# Mutating a minibinder against a restriction-modification specificity domain

A phenylalanine stands out among the aliphatic side chains on one helical face of the target, a type I restriction modification DNA specificity domain-containing protein from the Terrabacteria group. All structures and binding effects here are computed, not measured, and may be mistaken.

Target sequence: MANFRNGKGHEKDIVADGRYIVVNSKFISTSGQVKKFSNKQICPLFTDDILMVMSDLPNGRALAKCYLVEADDRYTLNQRIGALSVKKHNVVDTKYLFYILNRNEQLLRYDNGVDQTNLKKNDILSIRIPVPAMDVQKQIVEVLDRFDAICNDLSIGLPAEIEARQIQYEYYLDKLLTFEKMAS

Starting binder, 68 residues: MVKFYTLQDLQDDGPGPEEVEPISFEEYFYEVLEEYFRKALGDSNEGLIRRILRRVMRWFRRRRRRRR

Folding the sequences together gives this model.
Amino acid sequence: MANFRNGKGHEKDIVADGRYIVVNSKFISTSGQVKKFSNKQICPLFTDDILMVMSDLPNGRALAKCYLVEADDRYTLNQRIGALSVKKHNVVDTKYLFYILNRNEQLLRYDNGVDQTNLKKNDILSIRIPVPAMDVQKQIVEVLDRFDAICNDLSIGLPAEIEARQIQYEYYLDKLLTFEKMAS
Amino acid sequence: MVKFYTLQDLQDDGPGPEEVEPISFEEYFYEVLEEYFRKALGDSNEGLIRRILRRVMRWFRRRRRRRR
Repeated sequence: MANFRNGKGHEKDIVADGRYIVVNSKFISTSGQVKKFSNKQICPLFTDDILMVMSDLPNGRALAKCYLVEADDRYTLNQRIGALSVKKHNVVDTKYLFYILNRNEQLLRYDNGVDQTNLKKNDILSIRIPVPAMDVQKQIVEVLDRFDAICNDLSIGLPAEIEARQIQYEYYLDKLLTFEKMAS
Repeated sequence: MVKFYTLQDLQDDGPGPEEVEPISFEEYFYEVLEEYFRKALGDSNEGLIRRILRRVMRWFRRRRRRRR
């Protein structure tokens, strides 16, 4: 079983009522909100596969953006998207790796601001990943899951909007860190 | 201590870790969260990011010192 693989083109197989979601850059950049479909699963994906956008325009926001596959038999991998399957589960937690890889600076520095960036398999495979003890990885994931949920819920996307809501953001941060929603 | 792997090292047929970096766990935890928040909130929110990190690190230190 391959650990890293590239997707294939699906443009001729796109249909409105297809069985499989075609994972392209737009799907990942919209966190799954914009979908295209195919009746052909040319490049199958499985639960816990980490997908990554490998190409983007200069200064683009999709480059190296990741998506974590949540179900078997629902997705197919499109061209210019990479898929990584974690095999050493005793060493690295999949969701921890997802957070580390998502828009990782070691990959973003390939964007020179002028040319389209096309990450290569070896560019991705050569980045350095810090791997603490498993219980630490899970603690980091727990914290990041909570902040990710808050950021997505508030639809925070612009720095100016975030600055205008700094007092509110500190309020939500305080509630998150007290675990008020999880208290018995 | 934190071990560093390449992504190649984490695949089925990859070699083991390249080297061990001598950074404390707490320092590592801070660096991971700082990078995450900077990406989520943008570079222009450095003051807010620093305040968030102080609160998270305070929480983390308390949890690490206490029984669960």

That phenylalanine is target F147, and the site extends from its helix to a strand running from R128 to V131. Each candidate mutates the current lead, the best binder so far, and is compared with it.

## Y5F

Q: Binder Y5 rests against target V91 and V131, with a backbone hydrogen bond to I129. What happens without its hydroxyl?

A: Y5F is predicted to be deleterious, and the candidate has no reliable pose. The original contacts do not explain why the hydroxyl should matter. Y5 stays.

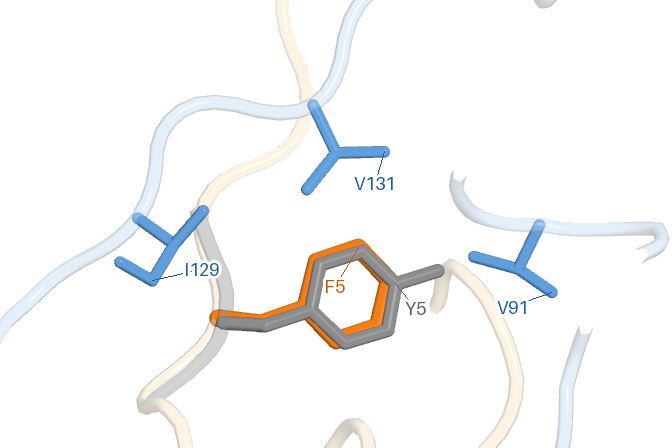
Y5F near target V91, I129 and V131, with the old side chain gray, the new one orange and target residues blue. In every panel, a dashed line is a polar contact in that particular model; some don't hold up in repeat predictions, and the text doesn't count them.

## K39A

Q: Binder K39 lies along target R103 and hydrogen-bonds to its backbone. How does alanine compare?

A: The candidate is expected to be a weaker binder, and its placement is uncertain. Alanine has neither the reach nor the amine for that bond, which may account for the loss. K39 is kept.

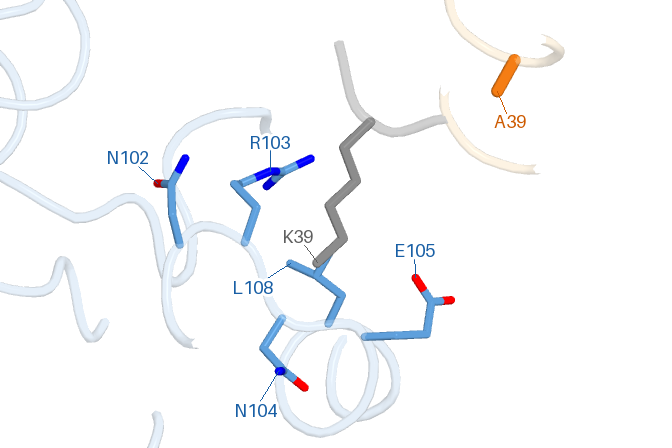
K39A laid onto the earlier design's pose, beside target R103 and E105.

## L7K and V56A

Q: Binder L7 nestles among target L84, L97, L101, I124, L125 and I129, while V56 meets V143, F147 and L177. What do lysine and alanine do here?

A: Together they are predicted to be deleterious, with no dependable pose. Burying a charge in a hydrophobic pocket is usually costly, and alanine offers less surface than valine, so either could be responsible. Neither is adopted.

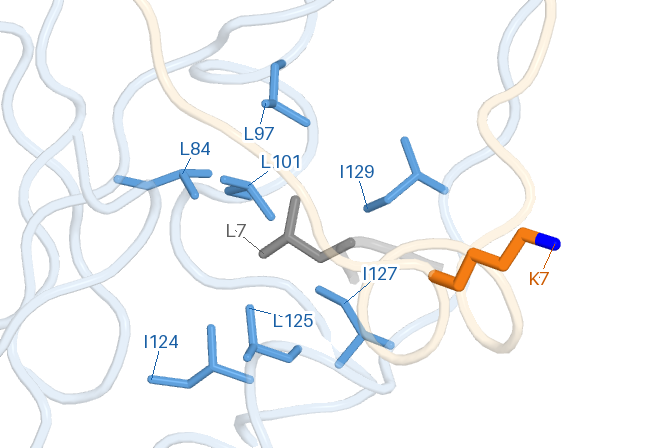
L7K laid onto the earlier design's pose, among target L84, L97, L101, I124, L125 and I129.

## E19D and V56W

Q: Binder E19 forms a salt bridge with target R128, and V56 contacts V143, F147 and L177. What follows from shortening the first and enlarging the second?

A: A weaker binder is expected, again without a trustworthy pose. Aspartate may fall short of the arginine, or tryptophan may crowd the helical face. The current lead stands.

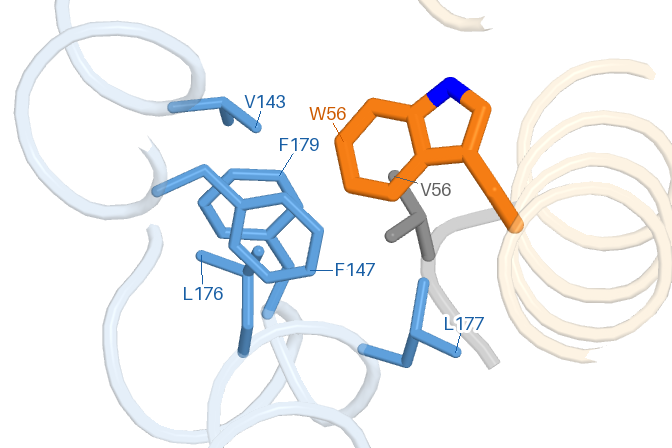
V56W beside target V143, F147, L177 and F179.

## Q11L

Q: Binder Q11 touches target N3 and hydrogen-bonds to the backbone of target F4. How does leucine fare?

A: Q11L is predicted to be strongly beneficial and becomes the current lead. L11 settles against target L84 and V86, while its backbone hydrogen-bonds to N3. It probably extends the hydrophobic patch that binder L7 already covers, a better use of this position than a polar amide.

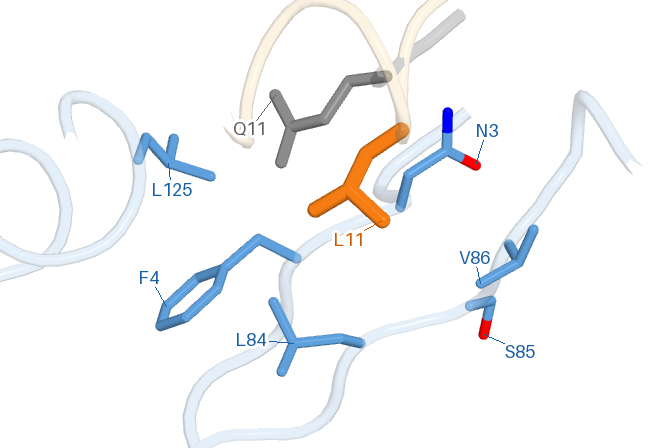
Q11L with target N3, F4, L84 and V86.

## F60M

Q: In the current lead, F60 leans on target V136 and Q139. What is the effect of methionine?

A: This candidate is expected to be a much weaker binder. M60 makes no lasting contact with the target, and binder F25 and Y28 lose packing against target A133 and Y96, respectively. A rigid ring may support this region better than a flexible chain. F60 remains.

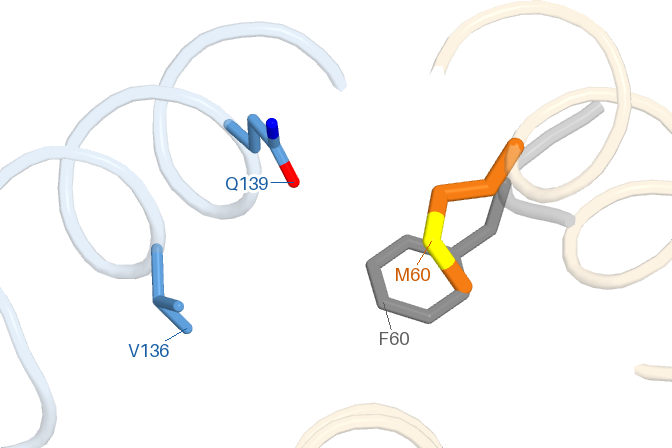
F60M near target V136 and Q139.

## V2Y and R55V

Q: Binder V2 sits on target P130 and V131, while R55 pairs with D174 and touches L177. How do tyrosine and valine perform?

A: The pair is predicted to be strongly deleterious, and no credible pose emerges. Valine cannot form the salt bridge and is poorly suited to helices, while tyrosine may be too bulky beside the strand. Their effects cannot be separated, and both are dropped.

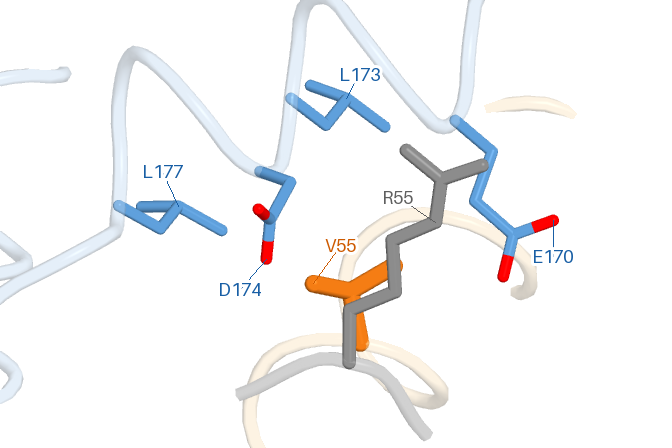
R55V beside target L173, D174 and L177.

## F4W and F37L

Q: Binder F4 covers target R128 and P130, and F37 meets F147. What comes of a larger ring at the first position and leucine at the second?

A: The combination is predicted to be deleterious and is set aside. W4 adds contact with target I129 and L37 still reaches F147, but binder L7 loses target L84. A subtle shift in seating is possible, though neither mutation can be singled out.

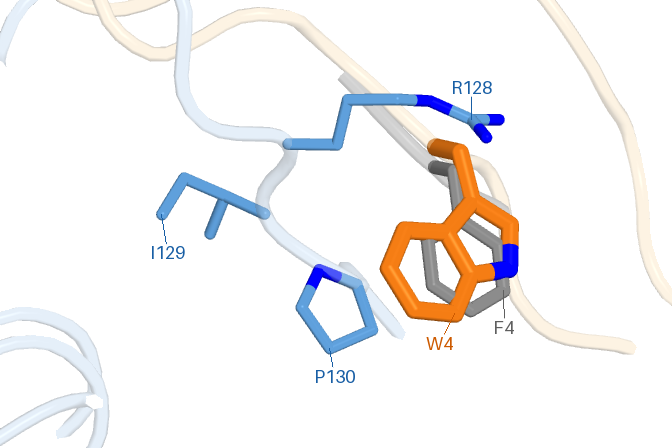
F4W over target R128, I129 and P130.

## K3A and Q8E

Q: Binder K3 makes a backbone hydrogen bond with target V131. Q8 does likewise with L125 and also rests against it. What happens with alanine and glutamate?

A: The candidate is expected to be a stronger binder and takes over as the current lead. The new residues preserve those contacts. Binder L10 gains backbone hydrogen bonds with target K87 and K88, and K39 now touches target E105. Both mutations make this segment more negative, which may suit the nearby target lysines and R128, but the credit cannot be divided.

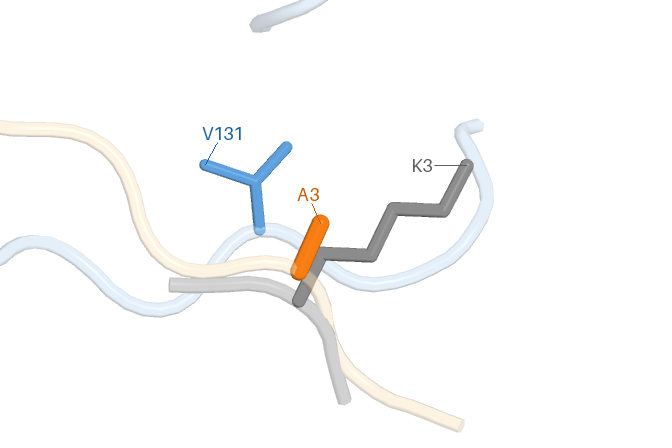
K3A beside target V131.

## F4W

Q: Binder F4 still lies over target R128 and P130. What does tryptophan do by itself?

A: Alone, F4W is predicted to be deleterious. W4 again adds target I129, but binder K39 loses its salt bridge with target E105, and F60 loses V136. The larger ring may nudge the binder out of position, which could also apply to the earlier pair. F4 is retained.

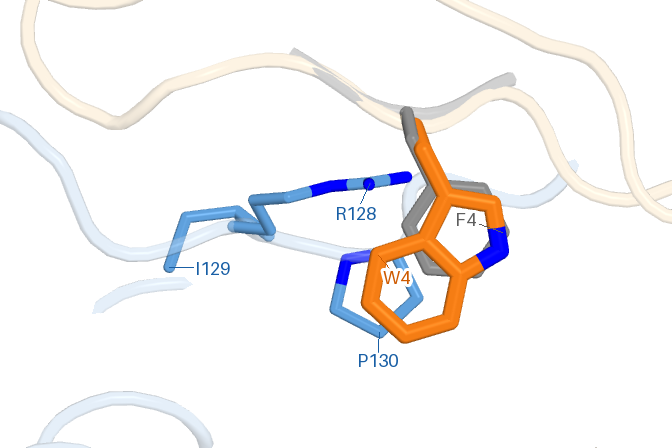
F4W against target R128, I129 and P130.

## Y28F and L33V

Q: Binder Y28 hydrogen-bonds to target Y96 and packs against Y96, P130, P132 and I140, while L33 contacts V143 and L144. What does trimming both do?

A: The change is predicted to be neutral, so the current lead is unchanged. F28 keeps the packing without the hydrogen bond, and V33 only grazes its partners. Binder F29 picks up target V143, perhaps compensating for the shorter side chain.

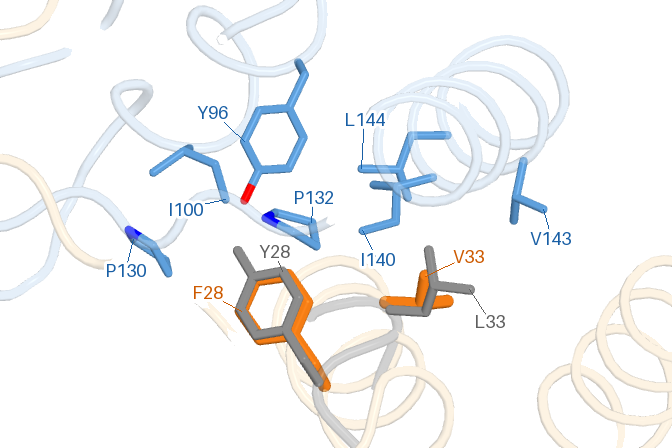
Y28F and L33V with target Y96, P130, P132, I140, V143 and L144.

## F25D and A40K

Q: Binder F25 touches target P132, A133 and V136, and A40 touches F147. How do two charged replacements fare?

A: They are predicted to be beneficial, and both enter the current lead. D25 retains only target V136, while K40 contacts F147. Aspartate can stabilize the start of a helix, and lysine can lay its carbon chain across an aromatic ring. Either might help, but the contacts show no clear cause.

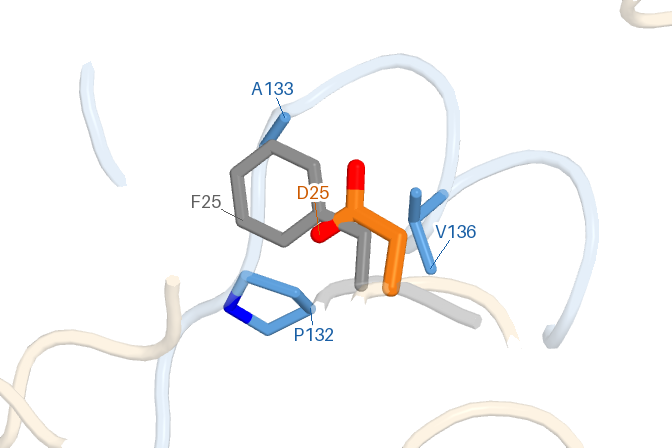
F25D near target P132, A133 and V136.

## D25A and R55P

Q: Binder D25 contacts target V136, and R55 now rests on L177. What is expected of alanine and proline?

A: A weaker binder is expected, so neither is kept. A25 scarcely reaches V136. P55 still meets L177, but binder I52 trades target L173 for L176. Proline may distort the helix, although losing the aspartate could also contribute.

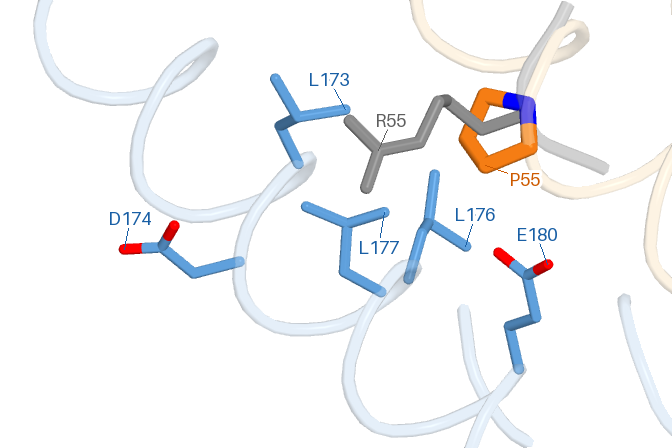
R55P beside target L173, L176 and L177.

## F37M and W59F

Q: Binder F37 meets target F147, and W59 spreads over Q139, E142, V143, F179, E180 and A183. How do methionine and phenylalanine compare?

A: This pair is predicted to be deleterious and is discarded. M37 holds on to F147, but F59 reaches only E180. Losing the broad tryptophan surface is a plausible cause, though W59F is not tested alone.

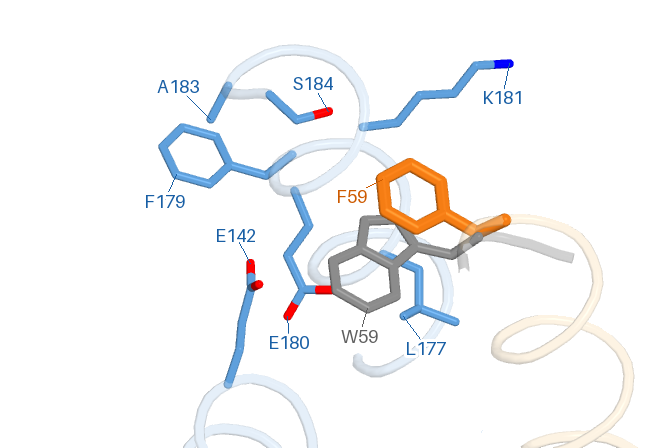
W59F near target E142, F179, E180 and A183.

## K40R

Q: Binder K40 lies against target F147. What does arginine change?

A: K40R is predicted to be neutral, and K40 stays. R40 keeps F147, touches C151, forms a salt bridge with D148 and hydrogen-bonds to N152. Such polar contacts may do little more than repay the cost of displacing water and fixing a long side chain.

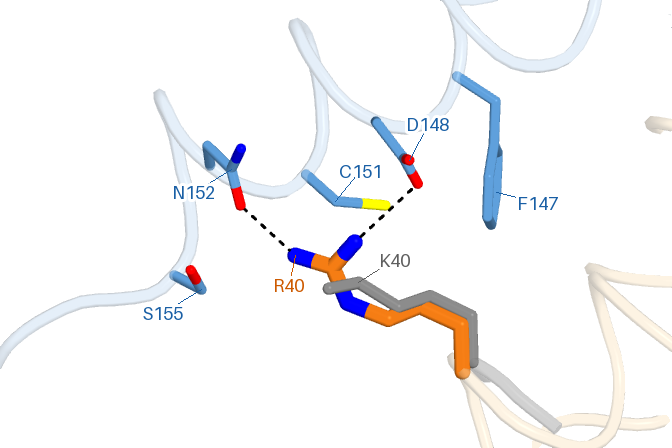
R40 from the K40R mutation, with target F147, D148, C151 and N152.

## R62Y

Q: Binder R62 has no persistent contact with the target. What happens with tyrosine?

A: Binding is expected to be essentially unchanged. Y62 finds no steady partner either, suggesting that this position lies outside the working interface. R62 is kept.

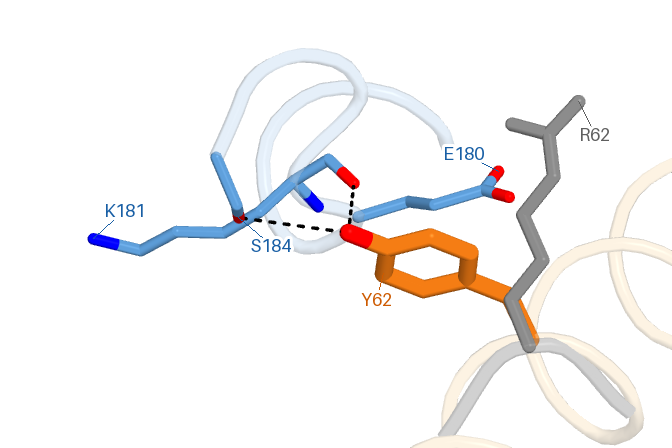
R62Y near target E180, K181 and S184.

## The final design

The best design carries K3A, Q8E, Q11L, F25D and A40K. It is expected to be a much stronger binder than the start, and its interface is modelled with confidence.

Final sequence: MVAFYTLEDLLDDGPGPEEVEPISDEEYFYEVLEEYFRKKLGDSNEGLIRRILRRVMRWFRRRRRRRR

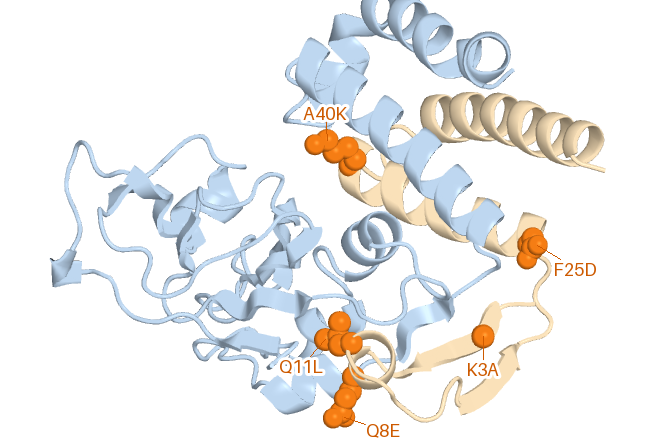
The final complex, with the target pale blue, the binder pale orange and side chains that differ from the start as orange spheres.

## What this target wants

The predictions favor hydrophobic side chains in the patch around target L84, V86 and L125. Leucine at binder position 11 is the clearest single gain, and L7 fills the adjoining pocket. Binder positions 3 and 5 pair through their backbones with target V131 and I129. This segment is modelled to do better with Y5 than phenylalanine, with F4 than tryptophan, and with A3 and E8 together.

Along the target's helices, the predictions favor the ring of binder F60 near Q139 and a long donor, K39, reaching the backbone of R103. Binder Y36, F37 and K40 gather around target F147, with arginine serving equally at position 40, and D25 with K40 is a favored pair. The breadth of W59 and the modest size of V56 look worth preserving, though the evidence comes from paired mutations.

With the same caution, the predictions argue against a charge at position 7 and valine or proline at 55. Extra contacts alone, as with W4 and R40, bring no predicted gain.